An antibody Fv against a bacterial cupin domain

An asparagine on a loop of the target, a bacterial cupin domain-containing protein, is met by hydrogen bonds from both chains of the starting antibody Fv. All structures and binding outcomes here are computed, and none is measured experimentally.

Target: MNKYNISDFVRGWIVGGFEPTLFNTTDVEFAIQEFKKGDKEANHCHKIATEITVIVQGKALMKDMILNKGDIVKISPGEYTNFEALEDTTTAVIKLPGALNDKYLEE

Starting Fv: VH: QVQLQQSGAELVRPGTSVKISCKASGYTFTLRNAGWVKQRPGHGLEWIGDIDPRYLFANYNEKFKGKATLTADTSSSTAYMQLSSLTSEDSAVYFCATQSRFTYYWGQGTTLTVSS VL: DIQMTQSSSSFSVSLGDRTTITCKASEDLYEDVAWFQQKPGNAPRLLISGADILQTGVPSRFSGSGSGKDYTLSITSLQTEDVATYYCQQTDDSSRTFGGGTKLEIK

The two are predicted to dock like this:
């Protein structure tokens, strides 16, 4: 087995259809993402992928829901969501499948 | 080594259709989008659209909806773009590109000339 | 669609000079901006992805920066081989829009 660090990857993206990656596939995308308090993501959706976001540490707001450590959100294809870190927050994100060019901002 | 080999130059009449091919090698075809870009002299680069070759899901620039149709054949590792109802405005160099989250590789370009 | 504007269509520069090329987005981006170099008769070449990630094999005199709506490509110590047209592209959403291009010329 080989040891890696999150810093070996771009913006926390570890598995998926990109380089660098630990496993090149489009069956899934996986990331560990770090946010500073106040960091935000704009409202967006995916048309193919289901996204699962786990709050590993910290506190966040997603579509008026406050999420604490251990909370999980499942986001269906076509469902719009956003994100704001209410404190320094770490998430684990899985997209199934890892569909390419599948992000759509609110029109 | 990633390579994208495009089909050769085309000279066609207005009102017809053309299909440009982009054969990929040096990577697993289903792990990257196949994108298409138009370049007319003096107009810069225009993104036409891309296709996910595994799910055959295509995104189009609104300007090219109805003009371009993107397809892919995973058995031959080849992406295709069909342009329909050709006019002189369609005369350009067309590039394919394979895209991932952080890298891009380009084909050599295909010159299309539409003349009466 | 997110529009990308490169306000200057061309620059005349001296060899060895520093130059910057700017690109402005119509909406805030989350740093998913690519920069391409294109020489006459050739396909474009990727220089920068993710606003500031220098691609393997690209000289270190190239760098990218920016956030929100404003992005720059910098070239220090211009060389003859850097004479080209430069394009930005947003890759923040599925529309993947290019800027109009900026041509560098030798004085």
């Amino acid at each position: 087995m080989n040891k890696y660090n999150i810093s070996d990857f771009v913006r926390g993206w570890i598995v998926g259809g990109f380089e660098p990656t630990l496993f090149n596939t489009t069956d899934v995308e996986f990331a560990i993402q770090e946010f500073k308090k106040g960091d935000k993501e704009a409202n967006h959706c995916h048309k193919i992928a289901t996204e699962i976001t786990v709050i590993v540490q910290g506190k966040a707001l997603m579509k008026d829901m406050i999420l604490n450590k251990g909370d999980i959100v499942k986001i269906s294809p076509g469902e719009y969501t956003n994100f704001e870190a209410l404190e320094d927050t770490t998430t684990a994100v899985i997209k199934l499948p890892g569909a390419l060019n599948d992000k759509y901002l609110e029109e | 080594q990633v390579q994208l080999q495009q089909s050769g130059a085309e000279l066609v009449r207005p009102g017809t259709s053309v299909k440009i091919s982009c054969k990929a090698s040096g990577y697993t075809f289903t792990l990257r989008n196949a994108g298409w870009v138009k370049q007319r002299p003096g107009h810069g680069l225009e993104w036409i659209g891309d296709i996910d070759p595994r799910y055959l899901f295509a995104n189009y620039n609104e300007k090219f909806k109805g003009k371009a149709t993107l397809t892919a054949d995973t058995s031959s590792s080849t992406a295709y773009m069909q342009l329909s109802s050709l006019t002189s405005e369609d005369s350009a160099v067309y590039f394919c590109a394979t895209q991932s989250r952080f890298t891009y590789y380009w084909g050599q370009g295909t010159t299309l000339t539409v003349s009466s | 669609d997110i529009q990308m504007t490169q306000s200057s269509s061309s620059f005349s520069v001296s060899l060895g000079d520093r130059t910057t090329i700017t690109c402005k987005a119509s909406e805030d981006l989350y740093e998913d901006v690519a920069w391409f170099q294109q020489k006459p008769g050739n396909a474009p070449r990727l220089l920068i992805s993710g606003a500031d990630i220098l691609q393997t094999g690209v000289p270190s005199r190239f760098s990218g920066s920016g956030s929100g709506k404003d992005y720059t490509l910098s070239i220090t110590s211009l060389q003859t081989e850097d004479v080209a047209t430069y394009y930005c592209q947003q890759t923040d959403d599925s529309s993947r829009t290019f800027g109009g291009g900026t041509k560098l010329e030798i004085k």

Heavy and light chain residues carry the prefixes H: and L:, numbered sequentially along each chain; unprefixed residues, such as that asparagine, Asn101, are the target's. Each variant is compared with the baseline, the best design so far.

The first variant combines H:Asn59Leu with H:Phe102His, and the predicted verdict is a greatly impaired binder. In the baseline, H:Asn59 hydrogen-bonds to Tyr104 and the Asn101 backbone, while H:Phe102 lies against Val10 and Phe18. Leucine cannot make those bonds and histidine is more polar, but the variant has no reliable pose, so either explanation is tentative.

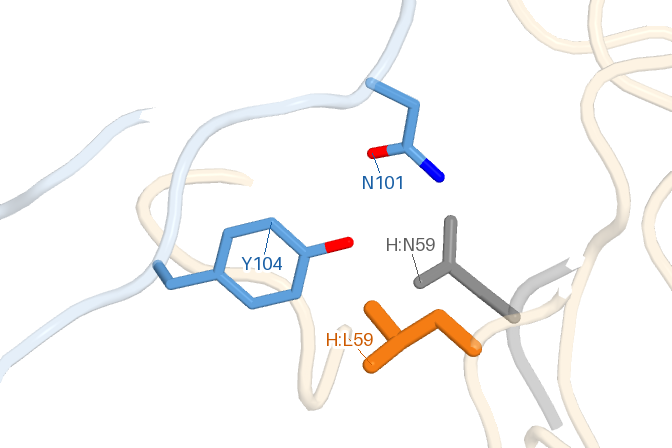
H:Asn59Leu beside Asn101 and Tyr104, with the old side chain gray, the new one orange and target residues blue. These views use one predicted model apiece and draw its polar contacts as dashes; only those that persist from model to model count as bonds in the text.

H:Gln99Thr, H:Arg101Leu and L:Asp32Glu together are expected to weaken binding. H:Gln99 has no stable contact to lose, and L:Asp32 pairs with Arg11. H:Arg101 rests on Trp13 and Phe18 and forms a salt bridge with Glu29. Its lost charge is a plausible cause, though the pose is again uncertain.

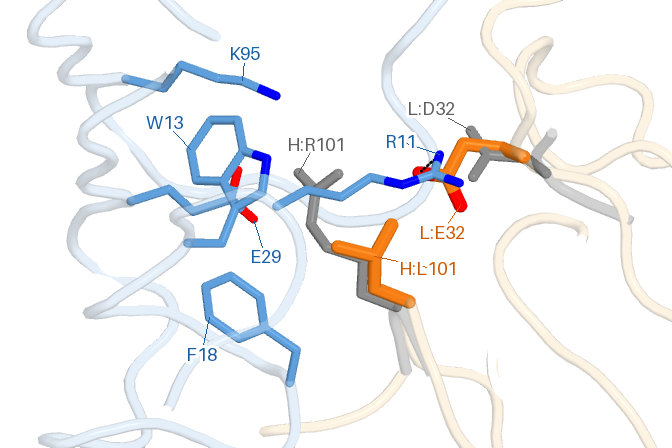
H:Arg101Leu and L:Asp32Glu with Arg11, Trp13, Phe18, Glu29 and Lys95.

Modeled alone, L:Ser94Ala appears to enhance binding and enters the baseline. This CDR-L3 position keeps its backbone hydrogen bonds to Asn101 and Lys103 and its packing against Tyr104, so the hydroxyl seems dispensable. Neighboring L:Asp93 gains a bond to the Leu105 backbone, which may explain the benefit.

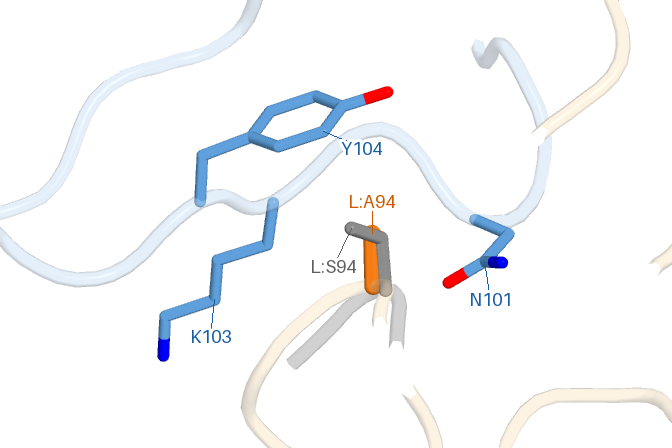
L:Ser94Ala with Asn101, Lys103 and Tyr104.

H:Leu31Phe is predicted to be roughly affinity-neutral, and leucine stays. Both side chains cover Asn24, Thr25 and Thr26 from CDR-H1, so the ring reaches nothing new.

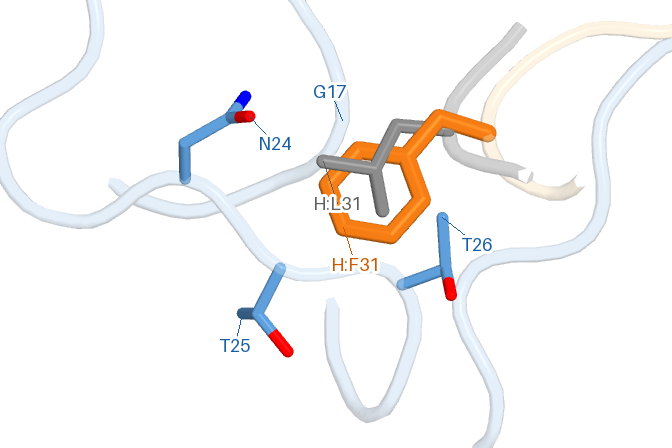
H:Leu31Phe against Asn24, Thr25 and Thr26.

Introduced together, H:Ser100Asn and L:Asp32Glu are a computed improvement, and both are kept. H:Asn100 retains serine's contact with Phe18 and adds a hydrogen bond to Glu19. L:Asp32 only grazes Arg11 in this baseline, whereas the longer glutamate forms a salt bridge. Extra reach may help at either position.

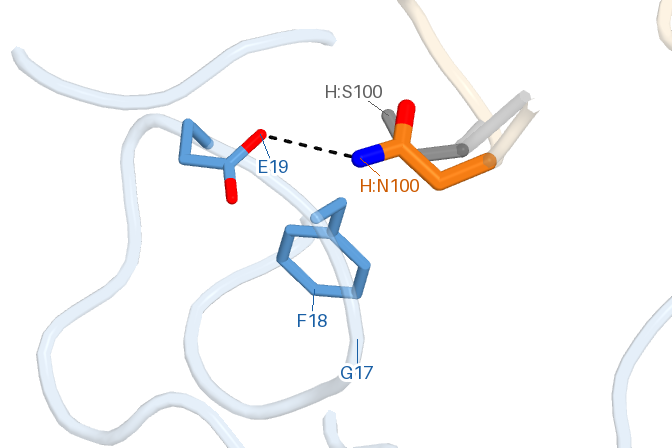
H:Ser100Asn with Gly17, Phe18 and Glu19.

With H:Arg32Lys, L:Asp28Ser and L:Asp52Ser in place, predicted binding falls. The lysine preserves the salt bridge to Glu19, and L:28 is peripheral before and after. The clearest loss is the bridge from L:Asp52 to Arg11, which neutral serine cannot replace, although several packing contacts elsewhere also disappear.

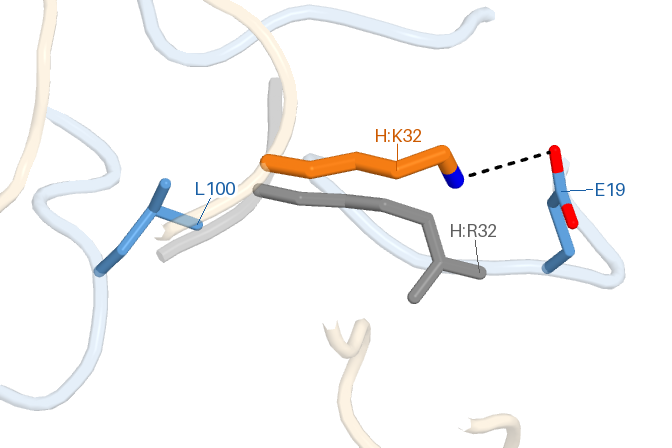
H:Arg32Lys with Glu19 and Leu100.

For H:Tyr55Ala, L:Gly50Ala and L:Asp93Gly, the model's verdict is a much poorer binder. L:50 keeps its backbone bond to Arg11, but truncating H:Tyr55 gives up Pro97, and L:Gly93 loses both packing and hydrogen bonding with Leu105. L:Ala94 also loses its bond to Asn101, perhaps because glycine loosens the loop.

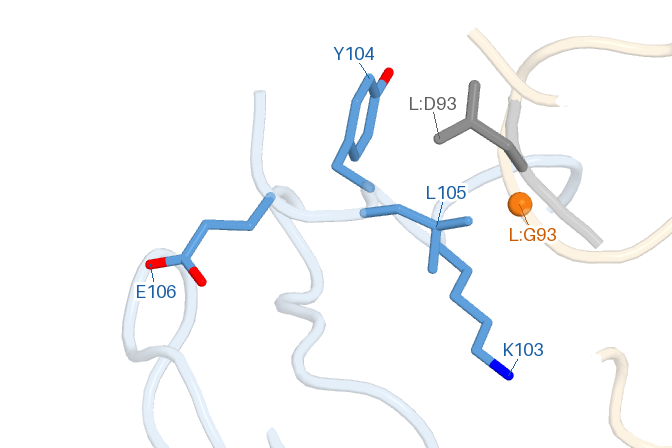
L:Asp93Gly with Lys103, Tyr104, Leu105 and Glu106.

H:Leu31Tyr with H:Arg101Gln is likely, by the prediction, to bind far less tightly. Tyrosine covers the same residues as leucine. Glutamine still lies on Trp13 and Phe18 but has no salt bridge to Glu29. Since phenylalanine is tolerated at H:31, I suspect the missing charge, even though removing it relieves a like-charge approach to Lys95.

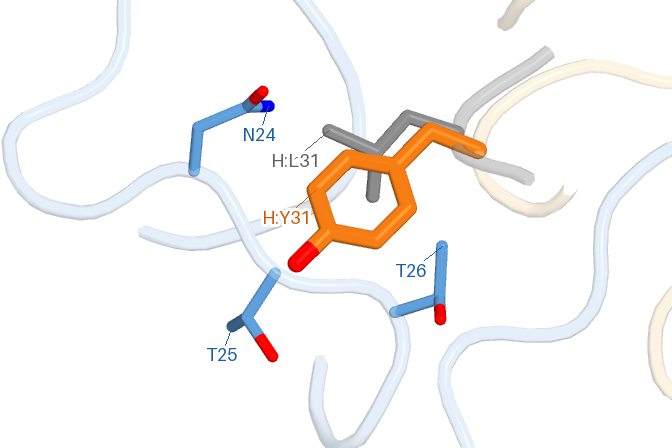
H:Leu31Tyr against Asn24, Thr25 and Thr26.

The combination of H:Phe102Leu, L:Leu29Pro and L:Arg96Ile appears in the model to impair binding severely. H:Leu102 touches Val10 and Glu19 but abandons the rings of Trp13 and Phe18. L:Ile96 cannot reproduce arginine's hydrogen bond to Asn101, and the proline loses a faint Leu105 contact and may distort CDR-L1. Any of these could contribute.

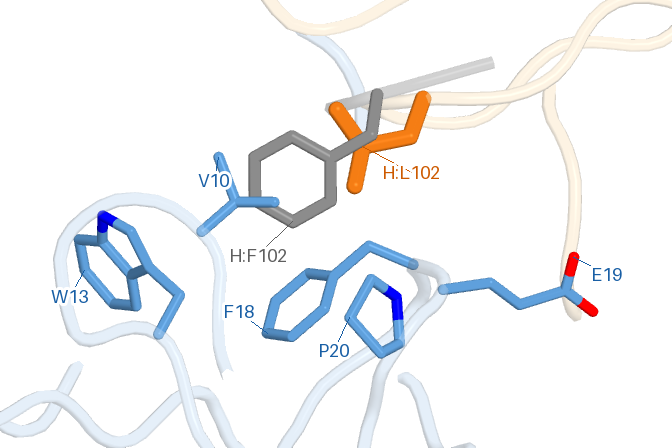
H:Phe102Leu with Val10, Trp13, Phe18 and Glu19.

H:Leu31Asn plus L:Asp92Leu is computed to be affinity-reducing. The asparagine trades some packing for a hydrogen bond to Asn24. L:Leu92 still touches Leu105 but forfeits aspartate's salt bridge to Lys103, and L:Asp93 and L:Ala94 each lose a hydrogen bond. The acid may help hold CDR-L3 in register.

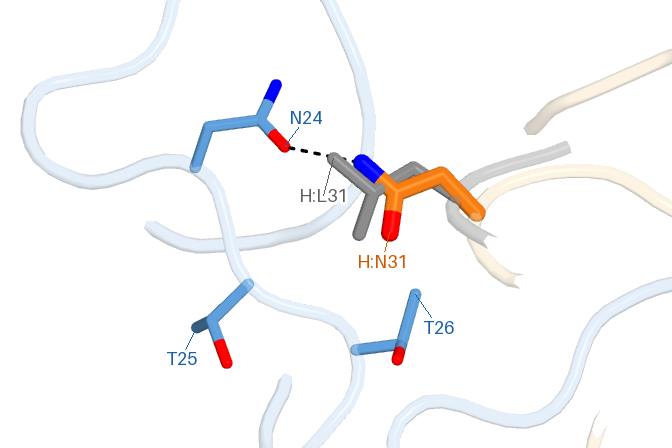
H:Leu31Asn beside Asn24, Thr25 and Thr26.

H:Arg32Leu, L:Asp92Glu and L:Arg96Ser amount to a large predicted setback. Glutamate preserves the Lys103 salt bridge, which points toward the two arginines. H:Leu32 cannot pair with Glu19, which also loses its bond from H:Asn100, and the short L:Ser96 no longer holds Asn101.

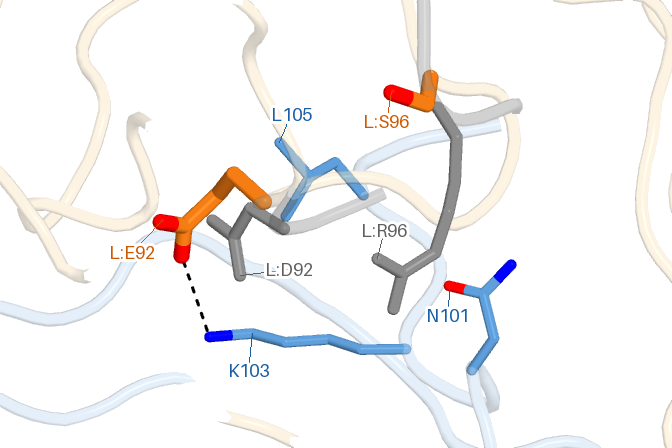
L:Asp92Glu and L:Arg96Ser with Asn101, Lys103 and Leu105.

With H:Arg54Lys, H:Tyr55Leu and H:Phe102Trp, modeled binding rises, and all three join the baseline. The lysine keeps the Asp27 salt bridge but drops the hydrogen bonds to Thr26, while H:55 shifts from Pro97 to Ala99. The larger indole adds Arg11 to the Val10, Trp13 and Phe18 contacts, an attractive explanation, though its effect is not isolated.

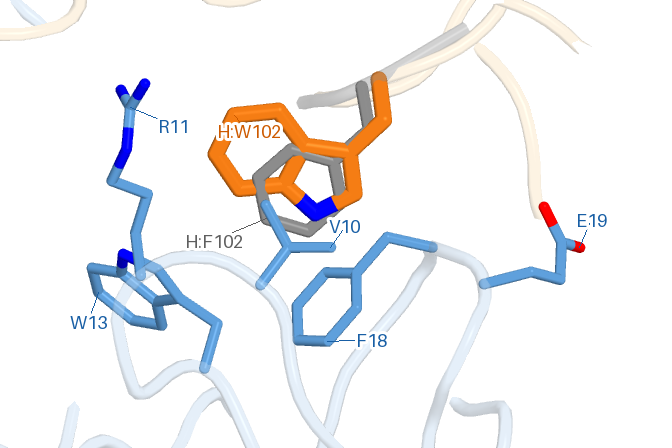
H:Phe102Trp with Val10, Arg11, Trp13 and Phe18.

H:Leu55Gly alone yields a predicted weaker binder. Leucine's contact with Ala99 vanishes, and nearby H:Asp52 releases Leu100. This CDR-H2 position seems to need a side chain long enough to reach the target's nonpolar surface, consistent with the earlier alanine variant.

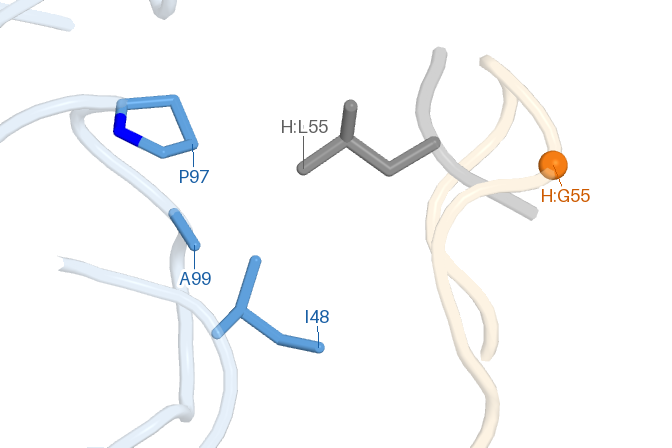
H:Leu55Gly with Ile48, Pro97 and Ala99.

H:Leu31His with L:Asp92Leu is expected to make the Fv bind less strongly. Histidine hydrogen-bonds to Asn24 and packs against it and Thr26, while L:Leu92 again lacks the Lys103 salt bridge. That shared loss is the likelier cause in both L:Leu92 variants, although each also puts a polar residue at H:31.

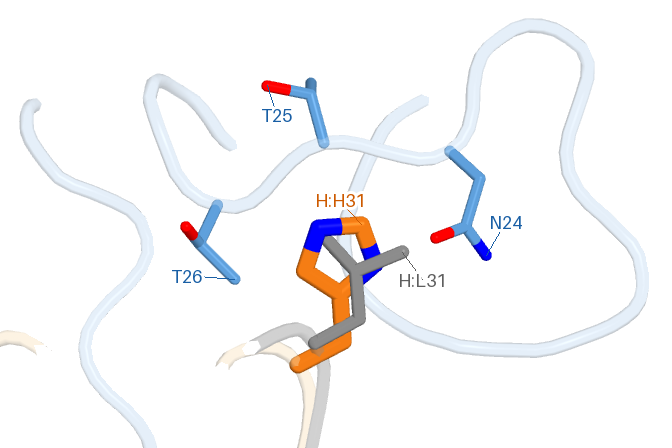
H:Leu31His beside Asn24, Thr25 and Thr26.

H:Gln99Phe and H:Tyr104Phe, modeled together, appear to strengthen binding and are carried forward. Neither original residue makes a stable target contact. H:Phe99 now packs against Asn101, while H:Phe104 stays out of contact and could act only indirectly. Added packing, including H:Asn100 on Leu100, may outweigh the lost links from H:Arg32 to Glu19 and H:Asp52 to Leu100.

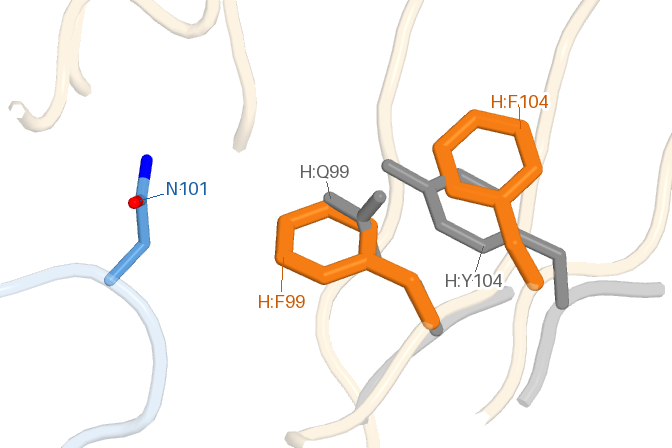
H:Gln99Phe and H:Tyr104Phe, shown with Asn101.

H:Asn100Trp with L:Tyr30Ile is classed by the prediction as affinity-reducing. Tryptophan adds Gly17 to the Phe18 and Leu100 contacts but loses the hydrogen bond to Glu19. Isoleucine replaces tyrosine's glancing contacts with packing on Glu41 and His44. Contacts elsewhere, including H:Trp102 on Arg11, drop away, so the added bulk may disturb the fit.

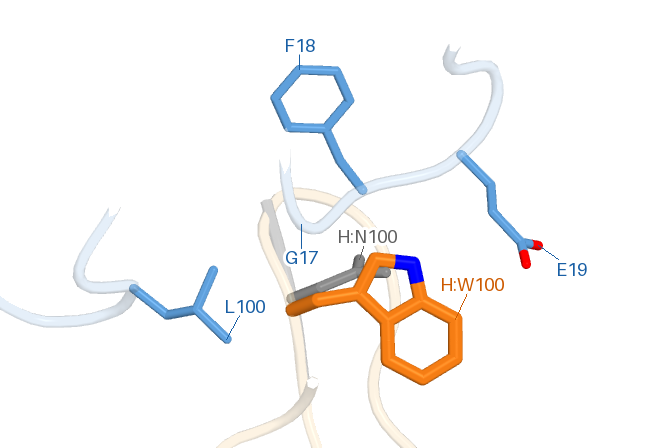
H:Asn100Trp with Gly17, Phe18, Glu19 and Leu100.

The best design overall carries H:Arg54Lys, H:Tyr55Leu, H:Gln99Phe, H:Ser100Asn, H:Phe102Trp, H:Tyr104Phe, L:Asp32Glu and L:Ser94Ala. It has a confidently modeled interface and is predicted to bind far better than the start.

Final Fv: VH: QVQLQQSGAELVRPGTSVKISCKASGYTFTLRNAGWVKQRPGHGLEWIGDIDPKLLFANYNEKFKGKATLTADTSSSTAYMQLSSLTSEDSAVYFCATFNRWTFYWGQGTTLTVSS VL: DIQMTQSSSSFSVSLGDRTTITCKASEDLYEEVAWFQQKPGNAPRLLISGADILQTGVPSRFSGSGSGKDYTLSITSLQTEDVATYYCQQTDDASRTFGGGTKLEIK

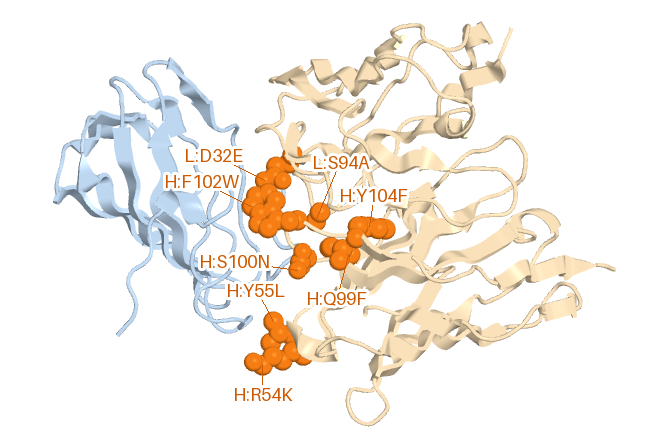
The whole final complex, with the target pale blue, the binder pale orange and side chains that differ from the start as orange spheres.

The predictions favor surrounding Asn101 with hydrogen-bonding side chains at H:Asp50, H:Asn59 and L:Arg96, plus packing from H:Phe99. Alongside, alanine suits L:94, whose backbone does the bonding, and aspartates at L:92 and L:93 hold Lys103 and Leu105. The Val10, Trp13 and Phe18 patch appears to want a large aromatic at H:102, flanked by H:Arg101 for Glu29 and a compact polar H:Asn100 for Glu19. Arg11 is matched by acids at L:31 and L:52, Asp27 by a base at H:54, and the surface around Ile48 and Ala99 by leucine at H:55.

The models argue against stripping these charges, replacing Asn101's polar partners with aliphatic residues, or cutting H:55 down to glycine, and a phenyl ring at H:31 buys nothing. Most mutations are tested in groups, so the firmest single-position lessons are those at L:94, H:31 and H:55.